User: The target is inorganic diphosphatase from Candidatus Aenigmatarchaeota archaeon: MDLWSALEPGRAVPKIVTVVVVTPKDSANVYAYHHHTDIFALAHVIHTPYKPPGDLGFVPRTYTEGNAPLDVIVLSAAPNARRTLVDCRPVALLRMTLDGVRDDAIVCVPDKDPRMARIKDLSDIEQHQLQEIQTFYESLFREQERVAQVDAWMGAKDAIRAIEHAIALYKRKLGAENKV

The starting design is a 71-residue minibinder: SREEYLNEVAIQANYIAKYYSNASKKLRELFPKFSKKIFGDEFDDESEELAKELEEEAERIGKPIDVEEPQ

Where does it sit?

Expert: Its first helix and the following loop lie against target A32, H34, A43 and N67, with binder K18 forming salt bridges to target D71 and D103. Its second helix runs past target R146, V101, N67 and K173. All structures and outcomes here are computed predictions, unconfirmed by experiment.

User: Binder S21, in that loop, makes a backbone hydrogen bond with target A43 and rests against H44. What does S21P do?

Expert: It ranks lower than the start. Proline lies against target Q144 and R146 instead, and binder Y20 loses its hold on target A32 and H34. The rigid ring probably reshapes the loop.

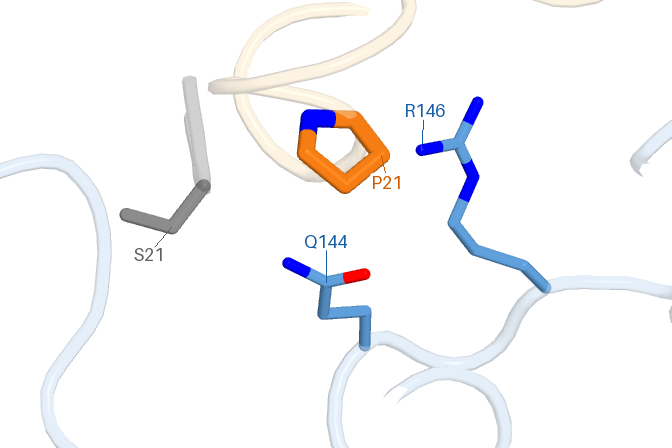
S21P near target Q144 and R146, with the old binder overlaid on the new pose, the old side chain gray, the new orange and target residues blue. In every panel, a dashed line is a polar contact in that particular model; a bond that most other predictions lack is treated as absent in the text.

User: In the second helix, binder P32 leans on target V101. What about P32Y?

Expert: Computed binding is about level. Tyrosine adds contact with target D99 and a hydrogen bond to R146, but binder R28 loses its bond to target Q144, perhaps cancelling the gain.

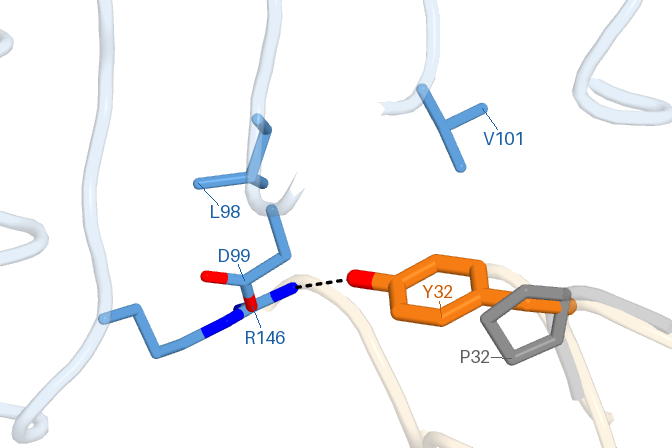
P32Y beside target L98, D99, V101 and R146.

User: Binder E3, early in the first helix, has no lasting target contact. And E3P?

Expert: It is predicted to be harmless, without helping. Proline finds no steady partner either.

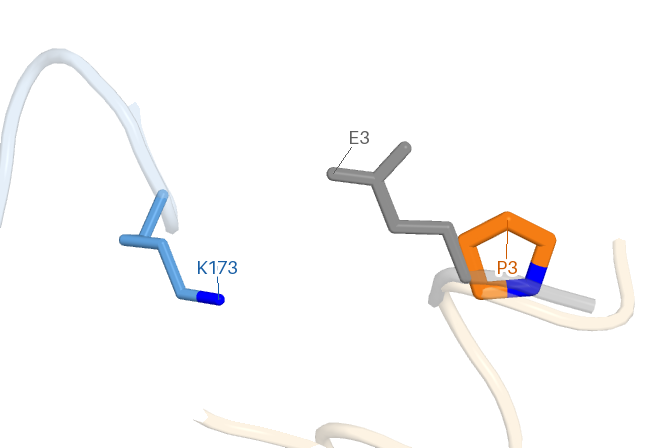
E3P with target K173.

User: What if S21N replaces the serine beside target A43 and H44?

Expert: The variant is predicted to bind worse. Asparagine gives up both contacts and only grazes target Q144, while binder Y20 again loses contacts. The loop may need serine's small size.

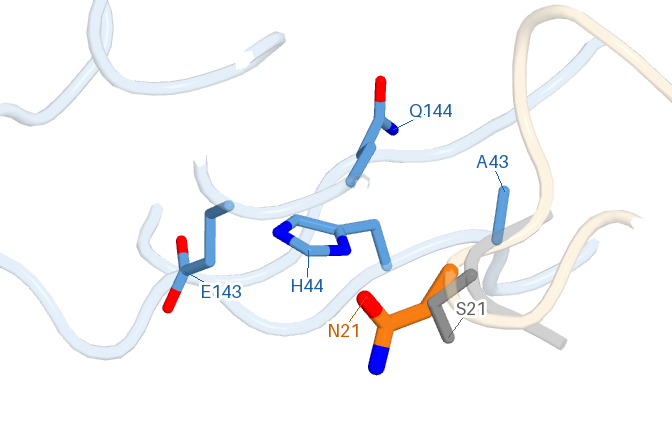
S21N among target A43, H44, E143 and Q144.

User: Binder Y15, in the first helix, lies against target H34. How does Y15V fare?

Expert: It ranks higher and becomes the working design. Valine only brushes target A32, Y33 and H34, so added contact is not the explanation. A smaller side chain may simply fit more easily.

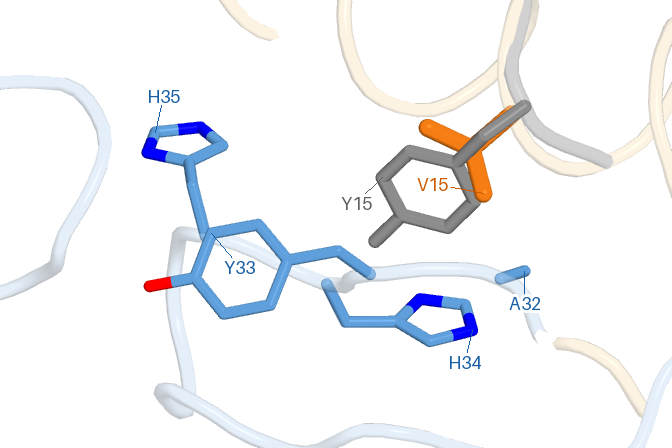
Y15V beside target A32, Y33, H34 and H35.

User: In the same helix, binder A10 sits against target N67. What follows from A10Q?

Expert: Computed binding goes down sharply. Glutamine hydrogen-bonds to target Y63 but loses the fit against N67, suggesting that this spot suits a small side chain.

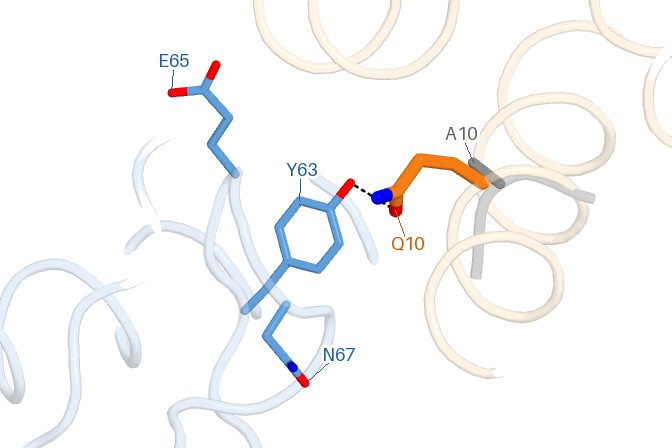
A10Q near target Y63, E65 and N67.

User: Binder S21 now hydrogen-bonds to target H44 as well as A43. What about S21H?

Expert: The variant is far less likely to bind, by the model, and cannot be placed reliably. As with proline and asparagine, the loop seems unable to accommodate something larger than serine.

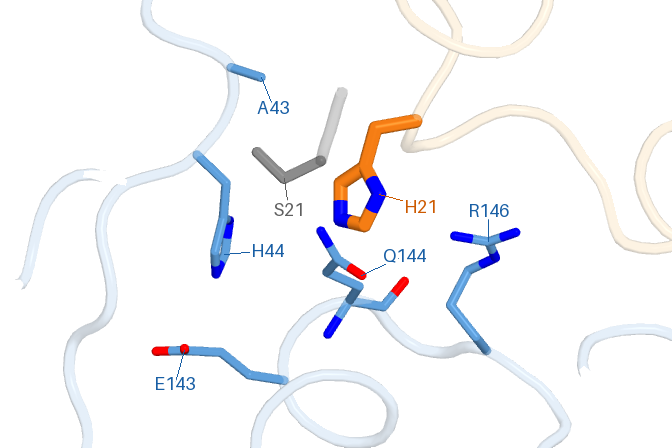
S21H overlaid on the earlier design's pose, near target A43, H44 and Q144.

User: Binder N7, in the first helix, skims target Y63, K173 and L174. What does N7I do?

Expert: It is predicted to be helpful, and joins Y15V in the working design. Isoleucine skims the same residues, while binder I11 gains contact with target Y63 and binder S35 adds a backbone bond to target N67. A nonpolar side chain plausibly suits this partly hydrophobic patch.

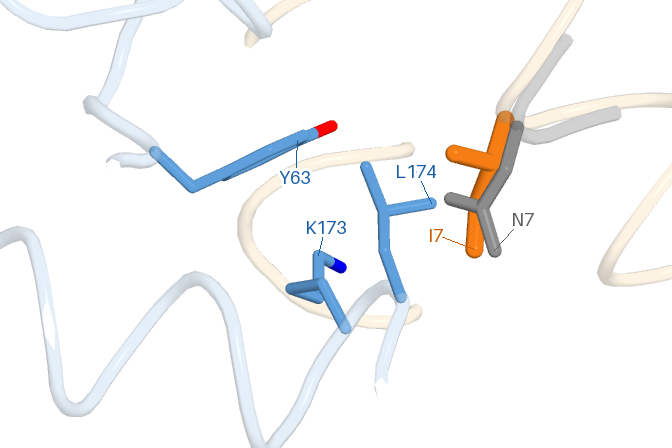
N7I beside target Y63, K173 and L174.

User: Binder S24, in the loop, has no consistent partner on the target. And S24T?

Expert: It ranks far lower, with no dependable bound arrangement. Contacts do not explain this, though threonine's branching might disturb the loop's shape.

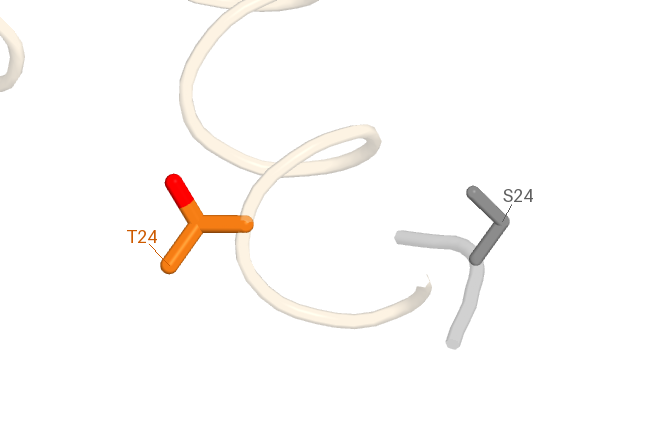
S24T overlaid on the earlier design's pose, with no target residue close enough to draw.

User: How about E3R, at the binder glutamate that lacks a stable contact?

Expert: The ranking hardly moves, so E3 stays. Arginine hydrogen-bonds to the backbone of target R172 and K173, but such peripheral bonds may be too exposed to matter.

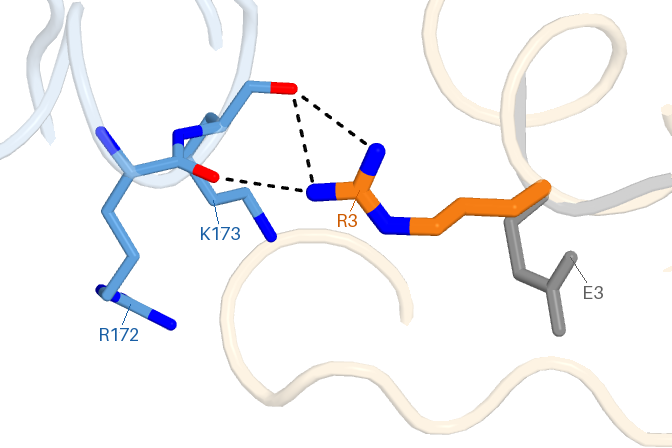
E3R near target R172 and K173.

User: Binder I11, in the first helix, nestles against target W4, Y63 and L174. What happens with I11W?

Expert: The variant is predicted to bind much worse. Tryptophan keeps target W4 but trades Y63 and L174 for H35 and P69. Its broad ring probably cannot fit where isoleucine does.

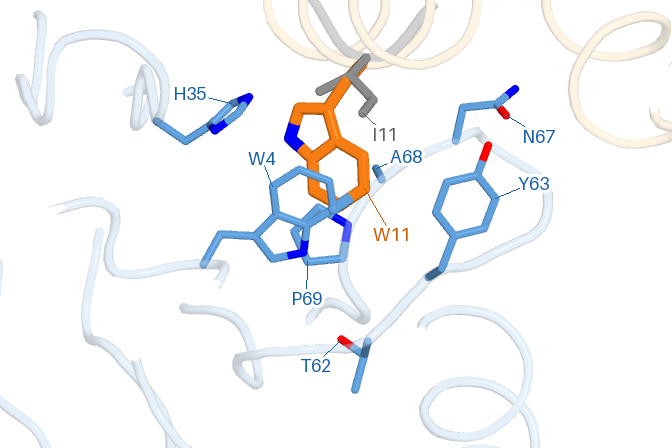
I11W among target W4, H35, Y63 and P69.

User: Binder P32 now only brushes target D99 and V101. Does P32A matter?

Expert: It is predicted to be neutral and is not kept. Alanine makes the same light contacts, and together with tyrosine suggests a tolerant position.

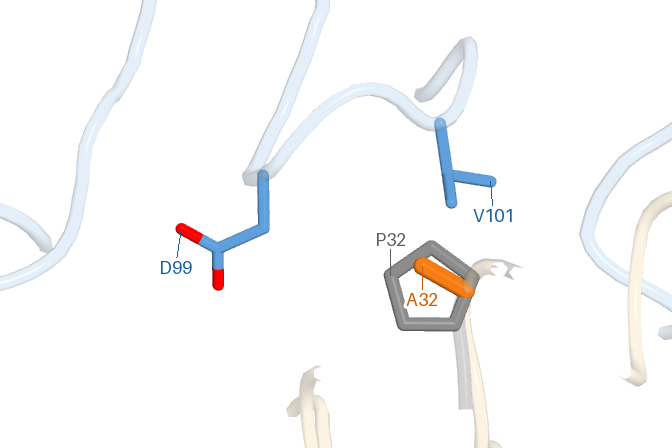
P32A beside target D99 and V101.

User: In the second helix, binder S35 has side-chain and backbone hydrogen bonds with target N67. What about S35R?

Expert: Computed binding goes down. Arginine reaches the backbone of target E65 and touches G66 and V101, but keeps only the backbone bond to N67. Binder N14 also loses its bond to target G66, so the longer side chain may disrupt this polar network.

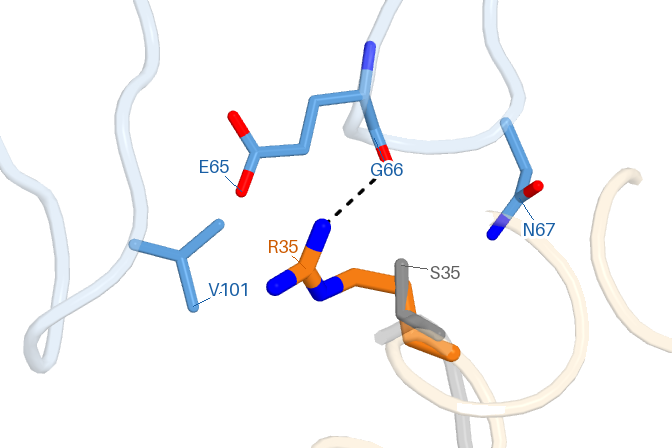
S35R near target E65, G66, N67 and V101.

User: Binder K18, late in the first helix, pairs with target D71 and D103 and makes a backbone bond to R146. And K18R?

Expert: It is predicted to be very harmful, and no trustworthy pose emerges. The charge is unchanged, so arginine's wider, flat tip presumably fits poorly at these aspartates.

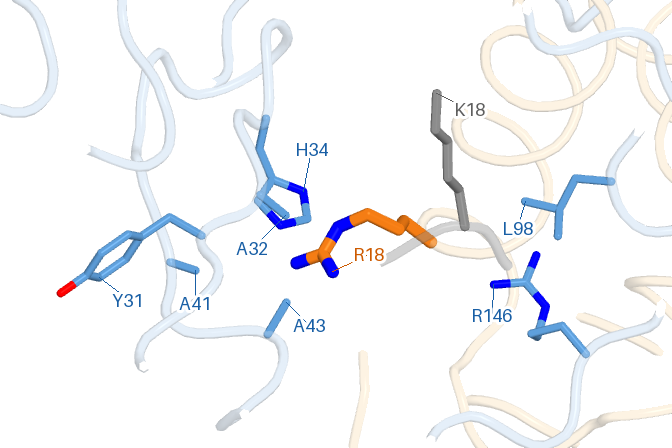
K18R overlaid on the earlier design's pose, near target Y31, A32, H34 and R146.

User: Back at the binder serine bonded to target N67, how does S35Q fare?

Expert: It ranks below the working design. Glutamine bonds to the backbone of target G66 and touches V101, but the side-chain bond to N67 disappears, as does binder N14's bond to target G66. Arginine shares these losses, which points to length as the problem.

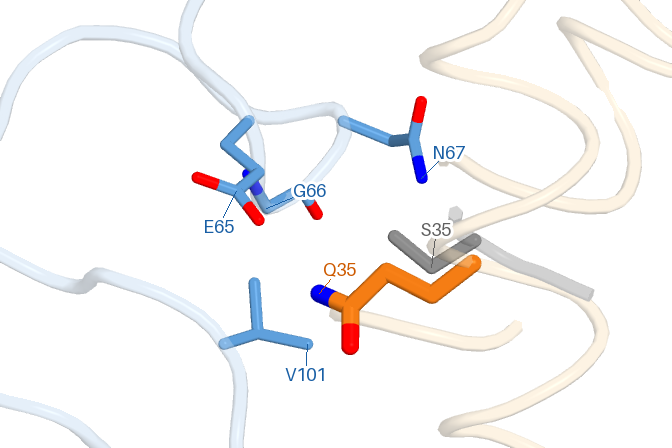
S35Q beside target E65, G66, N67 and V101.

User: Binder Y20, in the loop, covers target A32, H34 and A43 and hydrogen-bonds to H34. What does Y20K do?

Expert: By the model, binding becomes less likely. Lysine makes only glancing contact with target A43, probably because a flexible, charged chain cannot cover these strands as a ring does.

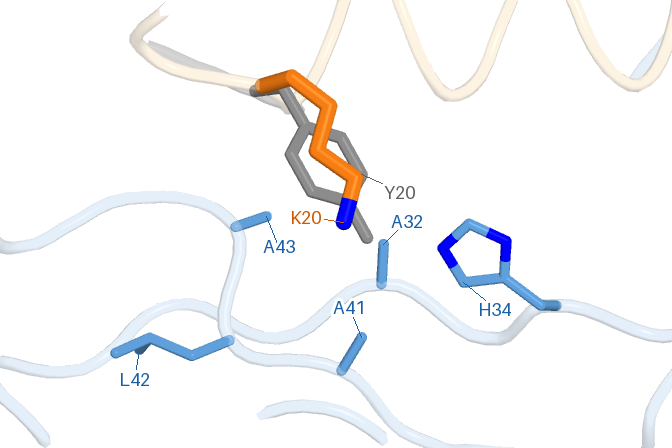
Y20K near target A32, H34 and A43.

User: And Y20N, replacing that same ring on target A32, H34 and A43?

Expert: This replacement is predicted to be harmful. Asparagine just reaches target A43 and Q144, and binder Y19 slips off target A32. Polarity alone apparently cannot substitute for tyrosine's surface.

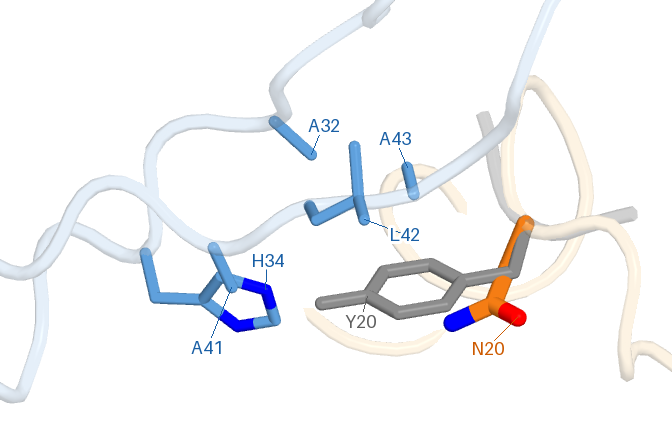
Y20N near target A32, H34 and A43.

User: Which design is best overall?

Expert: The one carrying N7I and Y15V, which ranks far higher than the start and has a confidently predicted interface: SREEYLIEVAIQANVIAKYYSNASKKLRELFPKFSKKIFGDEFDDESEELAKELEEEAERIGKPIDVEEPQ

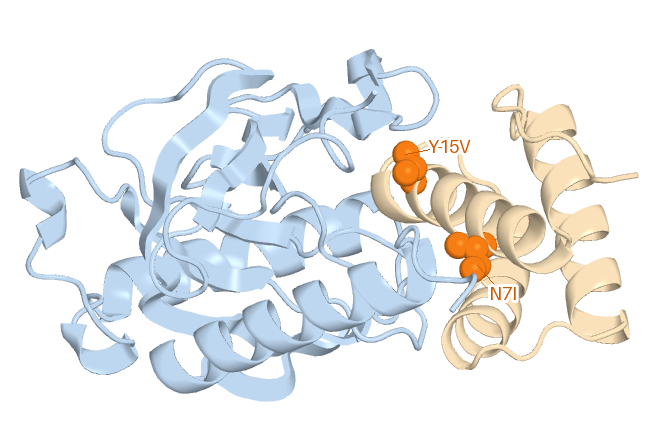
The final complex, with the target pale blue, the binder pale orange and the N7I and Y15V side chains as orange spheres.

User: What does this target want from a binder?

Expert: The predictions favor lysine at binder position 18 for target D71 and D103, tyrosine at 20 over target A32, H34 and A43, and isoleucine at 11 against target W4, Y63 and L174. They prefer small residues at close approaches: binder A10 and S35 at target N67, and binder S21 at target A43 and H44. The gains come from aliphatic side chains in light contact, binder I7 and V15, while positions 3 and 32 tolerate the replacements tried.

They argue against enlarging binder positions 10, 11, 21 or 35, or removing the ring at 20. Even conservative replacements such as K18R and S24T can be costly, and a new hydrogen bond does not by itself raise computed binding.